# Nanobody design against a Pseudomonas Ig-like domain-containing protein

Target sequence: MTAQVKALAAPELKEAEHGVLHVGKLEGPATGLVHTYPNQAERDVVTLSVKTSTGNSFEADTVVTAAGVGKPVTFAIPKDVFEKKLVPGASVKLYCTVTDDAGNSSASPSLTVQLKL

Starting nanobody, numbered sequentially rather than by an antibody scheme: QVQLVESGGGSVQAGGSLRLSCAASGQLSNFGNVGWFRQAPGKEREGVAALNVIDGKTYYADSVKGRFTVSLDNAKNTVYLQMNSLKPEDTALYYCAAGFAIFPYVDYSEAYGYWGQGTQVTVSA

Predicted structure:
């Protein structure tokens, strides 16, 4: 039983462009993408964490299936997470964690995105 | 906290149709996937249909393809399962589910964080 290092990239926020999310242009939830990672395995628990500079937070998880091994994991992030308390200069940080079946956890670097209306 | 409540179950003869509804207390448009599962007595729960809330794509178990249709009405905040050409093997307790993960599969119950209590469908020969 060898603990496998899961070298995680920062997640992607698909609707952001050039480091900016235009919250007023969202037509529904935004999309958080956790890239594939080395040693991705069935039963890995992938968690996406989202925190704004104005105190909003969102967290969701899922389990990697056999069919999902080698593929990104994506999450819907409700628009309200970005929209509540939005002020000029607000930002959001996203990071992901992976917990394998043995309970070993790894965390990604954070992605920081600027929020504009 | 989202609550899901199914309705529309009942008894029907083989070849008949039913439409199940799942009403939600929170906005279904905030999720990634919504879906329907079923469990017959003594069997494991199985995925029946799934809908990607963002792009509208639908996915079905092979056993129901061409007979069942999942849809979402955002204005009524309700997901539906239209079941046509029903067979005795469709007899089960049917559950609605919702979650934030986005995936193109029907049988992925661990991805769903919110579940209804179920509505019974019984199909007589």

All structures and binding effects described here were predicted by computer, and none was measured.

## CDR3 along the target's strands

The first design combined I102→S and A111→L. Binder I102 had hydrogen-bonded to target T74 and packed against T74, F75 and A76, while A111 grazed target T62. The binder with both mutations was predicted to fall far short of the starting design, and it could not be placed reliably on the target. Losing the nonpolar bulk of I102 was one possible cause.

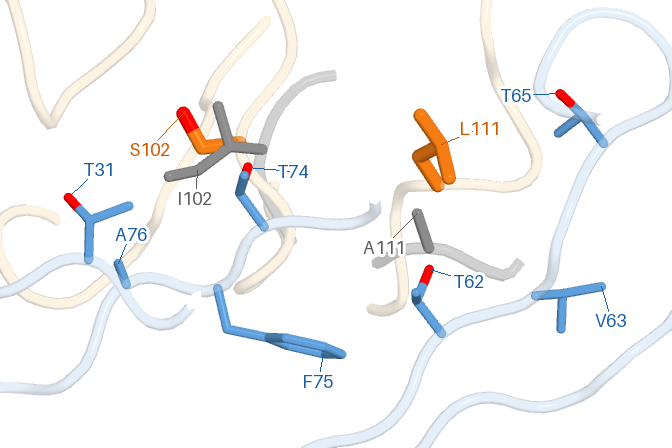
I102→S and A111→L near target T62 and T74–A76, with old side chains gray, new ones orange and target residues blue. Each close-up shows one of several predicted models, with close polar atoms joined by dashes; only those that persist from model to model count as bonds in the text.

Next came F100→Y and S109→A. Binder F100 had rested on target F58, A60 and P78 and shared a backbone hydrogen bond with A76; S109 had no stable contact. The substitutions enhanced predicted affinity, and this design became the current lead. Y100 kept the same partners, as suited an aromatic ring on a nonpolar patch, and A109 stayed clear of the target. The contacts did not explain the gain.

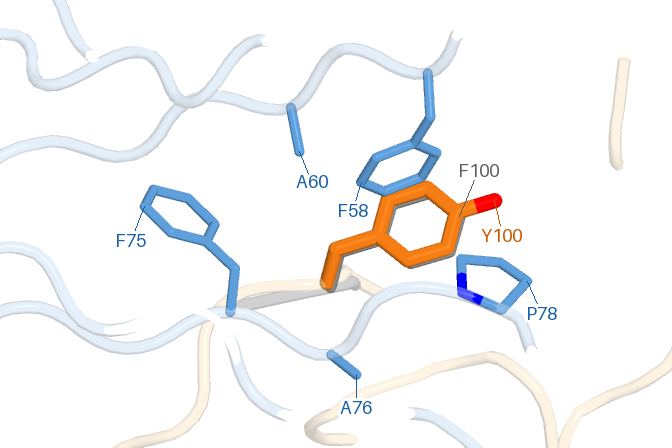
F100→Y beside target F58, A60, A76 and P78.

F31→L, I54→L, Y105→L and A111→S followed. Binder Y105 had packed on target A67, and the others had only brushed the target: F31 at P29 and A76, I54 at T31 and A76, and A111 at D61 and T62. With these in place, the modelled binder greatly underperformed the current lead. S111 hydrogen-bonded to target T62 and V63, and L54 packed on P29, but L105 hardly reached A67. Binder Y108 also lost its hold on target V63, and I102 lost a hydrogen bond to T74. These losses may have outweighed the new bonds.

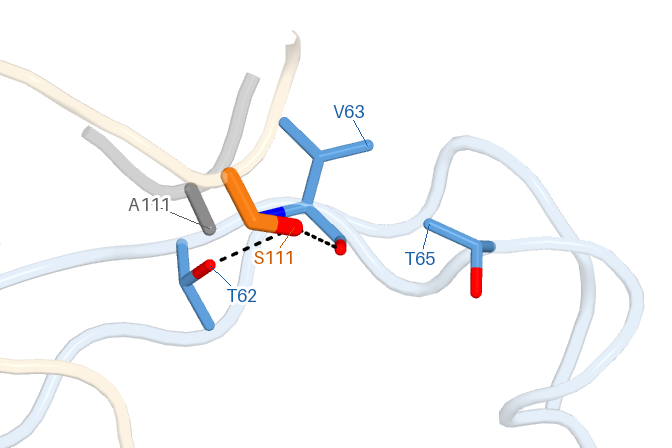
A111→S beside target T62, V63 and T65.

Y100→M and I102→Y altered the residues that had covered target F58, A60 and P78 and the T74–A76 stretch, respectively. Computed binding strength was far lower than for the current lead, with no dependable bound structure. A flexible methionine may have replaced the flat ring poorly, or tyrosine may have been too large at 102.

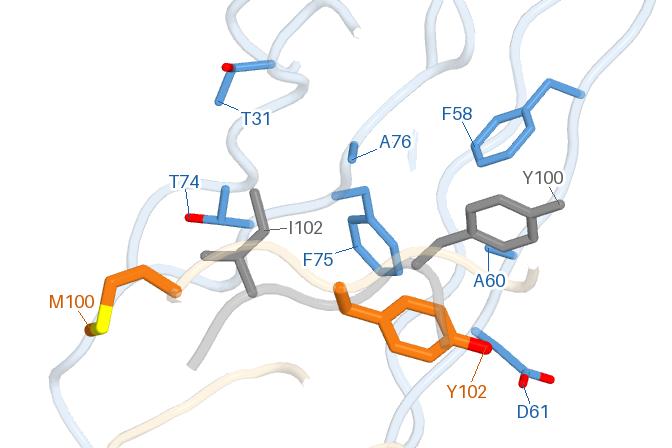
I102→Y and Y100→M near target F58, A60 and T74–A76.

## The V63–A67 stretch and the P78 patch

Y105→K and Y108→A removed two binder rings. Y105 had lain against target A67, while Y108 had packed on V63 and T65 and hydrogen-bonded to the V63 backbone. The binder with these mutations was predicted to be much weaker than the current lead. K105 only skimmed A67 and A108 only skimmed T65, suggesting that this stretch had lost too much cover.

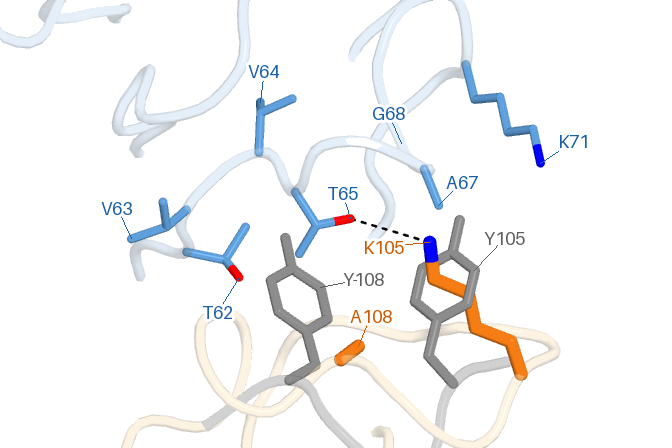
Y105→K and Y108→A along target V63, T65 and A67.

Another design carried N30→I, Y100→L, I102→L and E110→M. Binder N30 had touched target P78, Y100 the F58/A60/P78 patch, I102 the T74 strand and E110 V63. The substitutions sharply reduced predicted affinity, and the model found no convincing complex. All four new side chains were hydrophobic, so nonpolar character alone seemed insufficient.

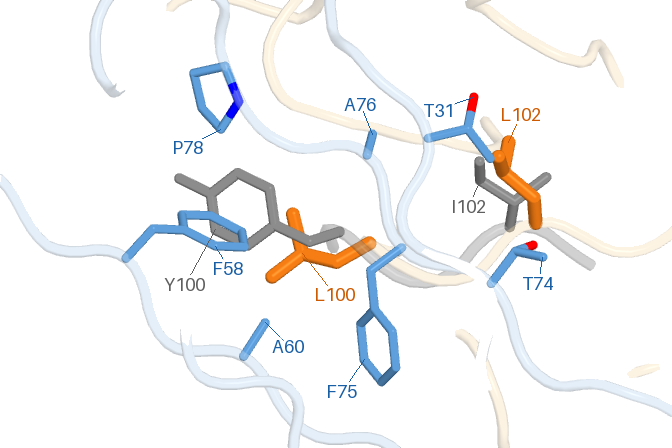
I102→L and Y100→L near target F58, A60, T74 and P78.

S29→L was paired with A101→G. Binder S29 had grazed target P29, and A101 had packed against T62 and F75. With this pair in place, the binder appeared in the model to trail the current lead badly. L29 remained marginal, while G101 left T62 and only brushed T74 and F75. Removing the methyl group probably cost packing, and glycine may also have loosened the loop.

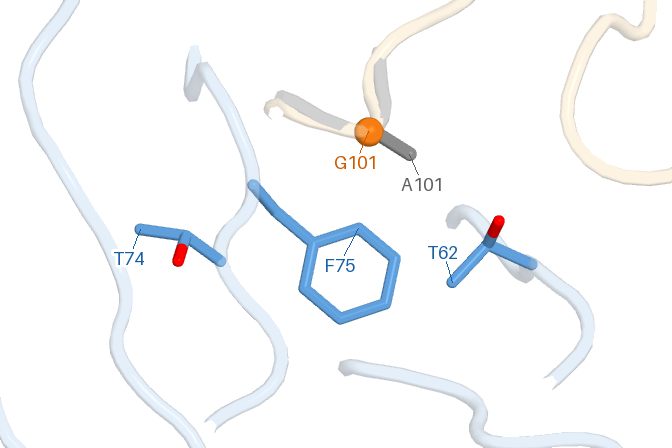
A101→G beside target T62, T74 and F75.

S29→V, I54→S, Y100→W and A101→E were then tried together. Binder S29 had skimmed target P29, and I54 had skimmed T31 and A76; Y100 had covered the F58 patch, and A101 had sat against T62 and F75. Predicted binding strength was far below that of the current lead, and no trustworthy pose emerged. Tryptophan may have crowded its site, or a charged glutamate may have fitted poorly where a methyl group had been.

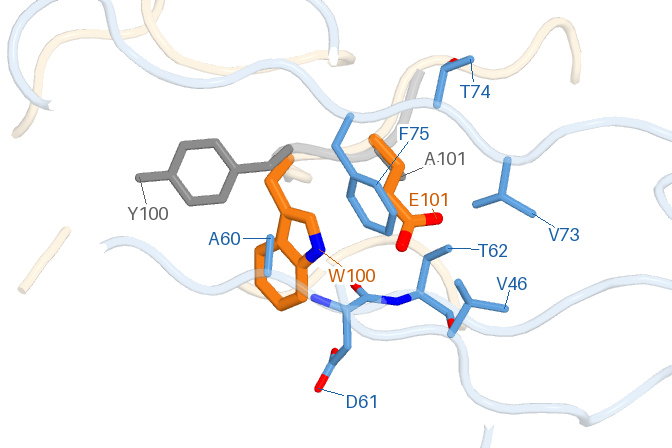
Y100→W and A101→E, laid onto the earlier design's pose, near target A60, T62 and F75.

G99→T came with Y108→P. Binder G99 had made no lasting contact, whereas Y108 had packed on target V63 and T65 and bonded to the V63 backbone. The binder with these mutations was predicted to outbind the current lead and replaced it. T99 made no steady contact either, and P108 kept only T65. Binder A111 gained a backbone hydrogen bond to target T62, while I102 lost its F75 packing and a hydrogen bond to T74, though the backbone-to-backbone bond survived. Both new residues restrict backbone motion, so they may have favored a loop shape suited to the target.

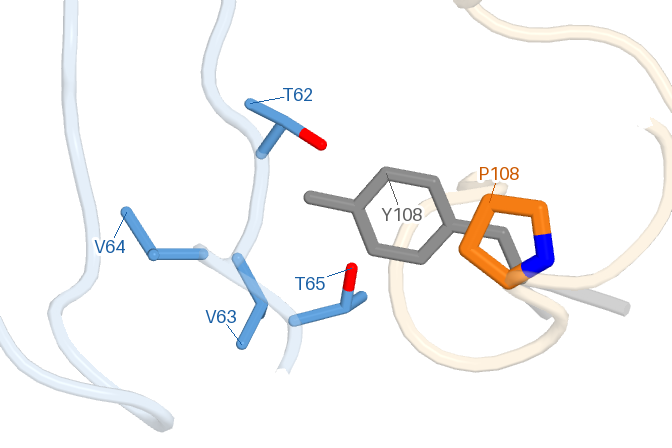
Y108→P beside target V63 and T65.

## The T62/F75 site and its neighbors

A101→I, Y105→F, P108→A and E110→K changed four contacts. These binder residues had packed, in order, on target T62 with F75, on A67, on T65 and on V63. The substitutions greatly lowered computed affinity. I101 kept its partners and F105 shifted to target T65 and G68, but A108 lost steady contact and K110 only grazed T62 and V63. The bond from binder A111 to T62 also disappeared, possibly because the loop relaxed without its proline.

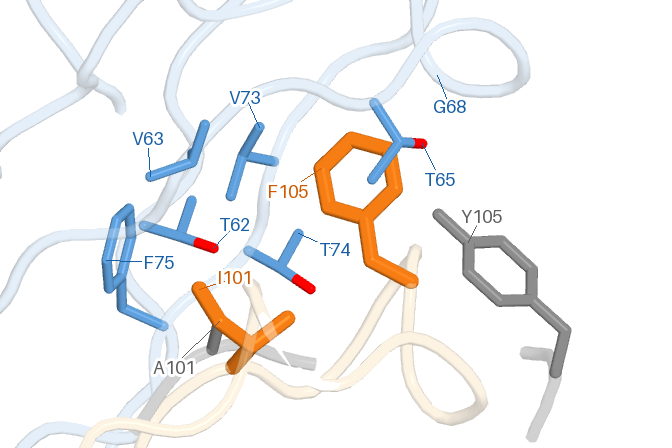
A101→I and Y105→F near target T62, T65, G68 and F75.

The next pair was G32→V and Y100→S. Binder G32 had lightly touched target A76, and Y100 had covered F58, A60 and P78. With these in place, the binder was expected to underperform the current lead by a wide margin, and its position on the target was uncertain. Serine was probably too small for the patch, and valine may have lacked room at 32.

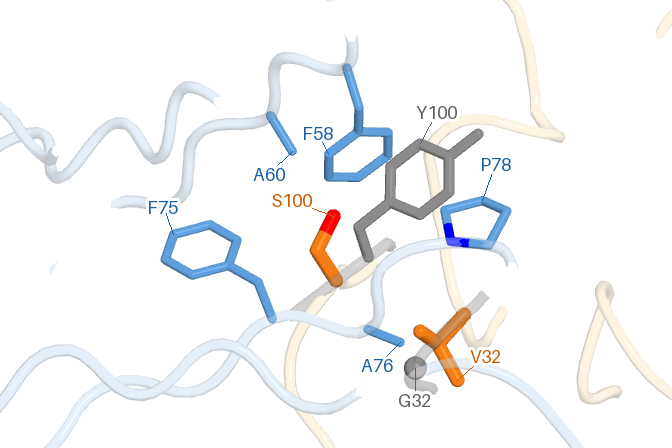
Y100→S and G32→V near target F58, A60, A76 and P78.

Y100→F, A101→Q, I102→K and A111→L were combined. Binder Y100 had occupied the target's F58 patch, A101 had touched T62 and F75, and I102 and A111 had hydrogen-bonded through their backbones to T74 and T62. Modelled binding strength was much lower than for the current lead, without a reliable pose. Phenylalanine had fitted position 100 at the start, so suspicion fell more on the long polar side chains at 101 and 102, or on L111.

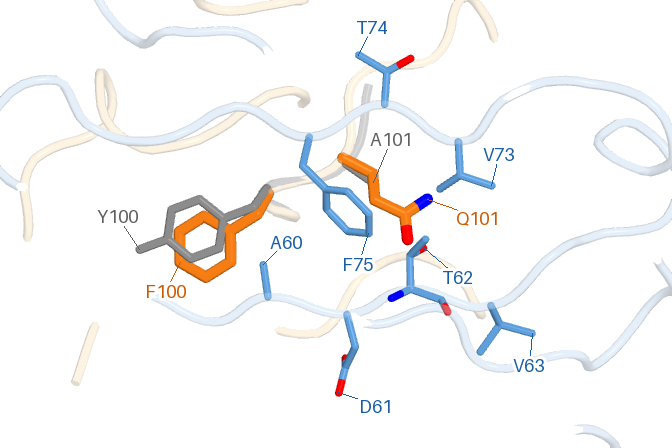
A101→Q and Y100→F, laid onto the earlier design's pose, near target A60, T62 and F75.

## CDR1 and the central CDR3 contacts

N30→R, Y100→L, F103→M and Y105→M formed the next design. Binder N30 and Y100 had shared target P78, with Y100 also on F58 and A60; F103 had brushed T62, and Y105 had packed on A67. The binder with these mutations was predicted to lag far behind the current lead and could not be positioned with confidence. Exchanging three rings for aliphatic chains may have removed surfaces that the fit depended on.

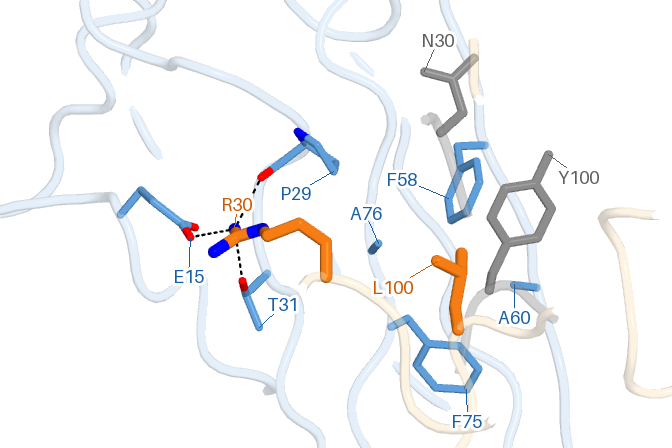
Y100→L and N30→R near target P29, F58 and A60.

N30→S, A101→G, I102→V and Y105→L each shrank a side chain. Binder N30 had contacted target P78, A101 T62 and F75, I102 T74, and Y105 A67. The substitutions cut predicted affinity steeply. S30 retained P78, and V102 kept the backbone bond while packing on T74 and F75. G101 and L105 made only glancing contacts, as they had earlier, which made them the likelier causes.

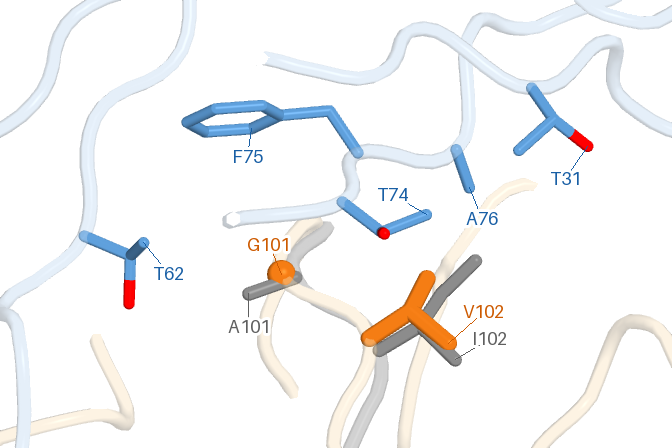
I102→V and A101→G beside target T62, T74 and F75.

Y105→L was also tried with E110→D. Binder Y105 had packed on target A67, and E110 on V63. With both in place, the modelled binder underperformed the current lead. L105 had no steady contact and D110 scarcely met V63. Aspartate preserved the charge, so shorter reach at one or both positions was a plausible explanation.

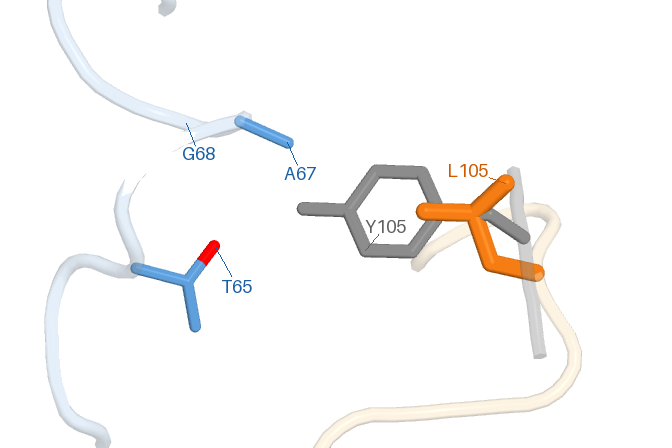
Y105→L near target T65, A67 and G68.

A101→T and I102→L changed adjacent binder residues, the first of which had packed on target T62 and F75 and the second on T74. Predicted binding strength was far lower than for the current lead. L102 kept its packing and backbone bond, while T101 gained a hydrogen bond to T62 but lost F75. The polar bond may have been a poor trade for that nonpolar contact, although leucine's different branching could also have mattered.

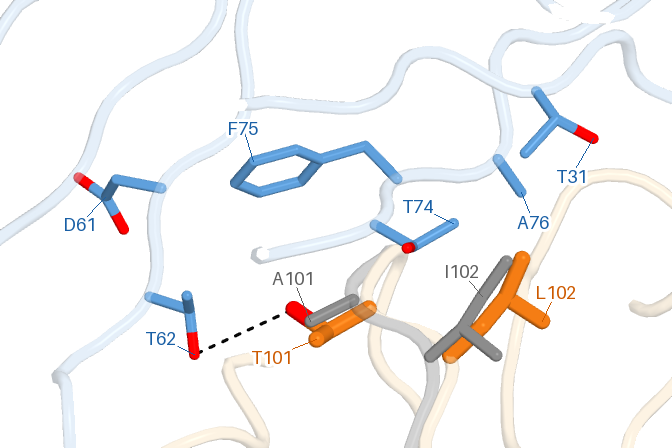
I102→L and A101→T beside target T62, T74 and F75.

F31→L accompanied Y100→N. Binder F31 had grazed target A76, and Y100 had spanned F58, A60 and P78. The binder with these mutations was computed to be much weaker than the current lead. L31 still grazed A76. N100 kept F58, A60 and the backbone bond to A76 but no longer reached P78, consistent with a need for a broad ring.

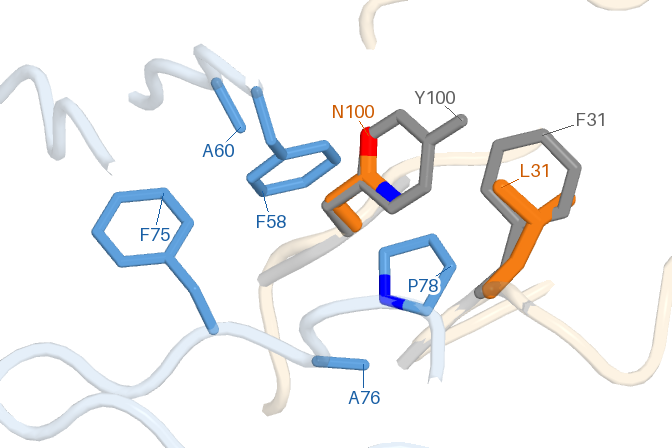
Y100→N and F31→L near target F58, A60, A76 and P78.

N33→T, P104→D, D107→N and A111→S mostly concerned binder residues without steady contacts; only A111 had one, a backbone hydrogen bond to target T62. The substitutions enhanced predicted affinity, and the design became the current lead. S111 kept that bond, N107 lightly touched target T65, and T33 and D104 stayed clear. Binder I102 regained its packing on target F75, perhaps through a small adjustment of the loop, but no single mutation could be credited.

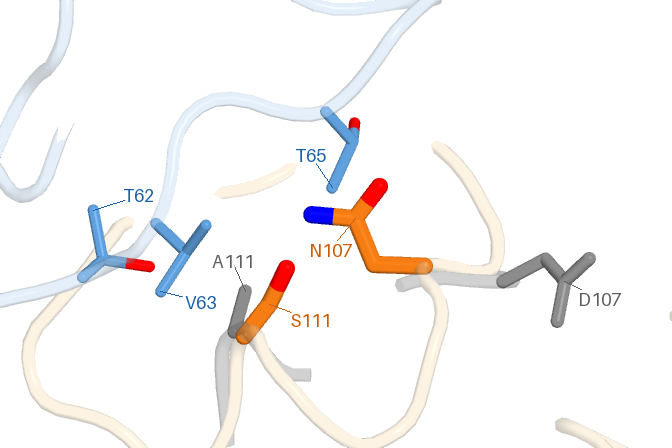
A111→S and D107→N beside target T62, V63 and T65.

## The complete interface

The best design carried N33→T, G99→T, F100→Y, P104→D, D107→N, Y108→P, S109→A and A111→S. It was predicted to bind far better than the starting nanobody, with a confidently modelled interface.

Final sequence: QVQLVESGGGSVQAGGSLRLSCAASGQLSNFGTVGWFRQAPGKEREGVAALNVIDGKTYYADSVKGRFTVSLDNAKNTVYLQMNSLKPEDTALYYCAATYAIFDYVNPAESYGYWGQGTQVTVSA

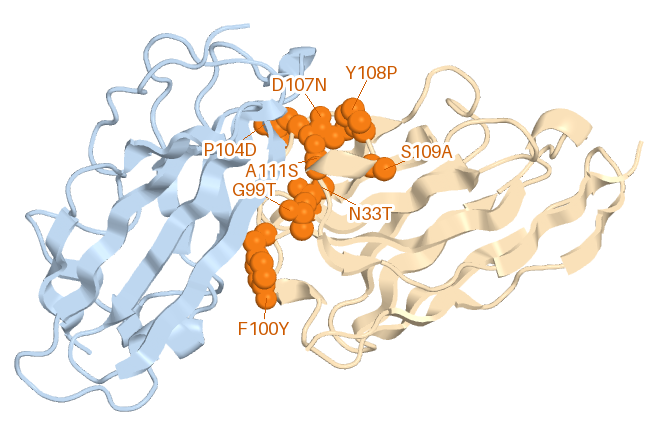
The final complex, with the target pale blue, the binder pale orange and side chains that differ from the start as orange spheres.

The predictions favored a CDR3 held against the target by backbone hydrogen bonds from binder positions 100, 102 and 111 to target A76, T74 and T62. At the core, they favored tyrosine or phenylalanine at 100 over target F58, A60 and P78, a small alanine at 101 against T62 and F75, and a branched, nonpolar isoleucine at 102 along T74–A76. Around this core, binder N30 met target P78, the Y105 ring covered A67, P108 sat on T65, and E110 was long enough to reach V63. Position 111 accepted alanine or serine.

The predictions argued against non-aromatic residues or tryptophan at 100, glycine or anything larger than alanine at 101, and replacing I102 or Y105. They also disfavored alanine at 108 and leucine at 111. Because every design combined mutations, these preferences remained inferences. Each predicted gain preserved the aromatic–alanine–isoleucine core and included changes at positions that had no steady contact with the target.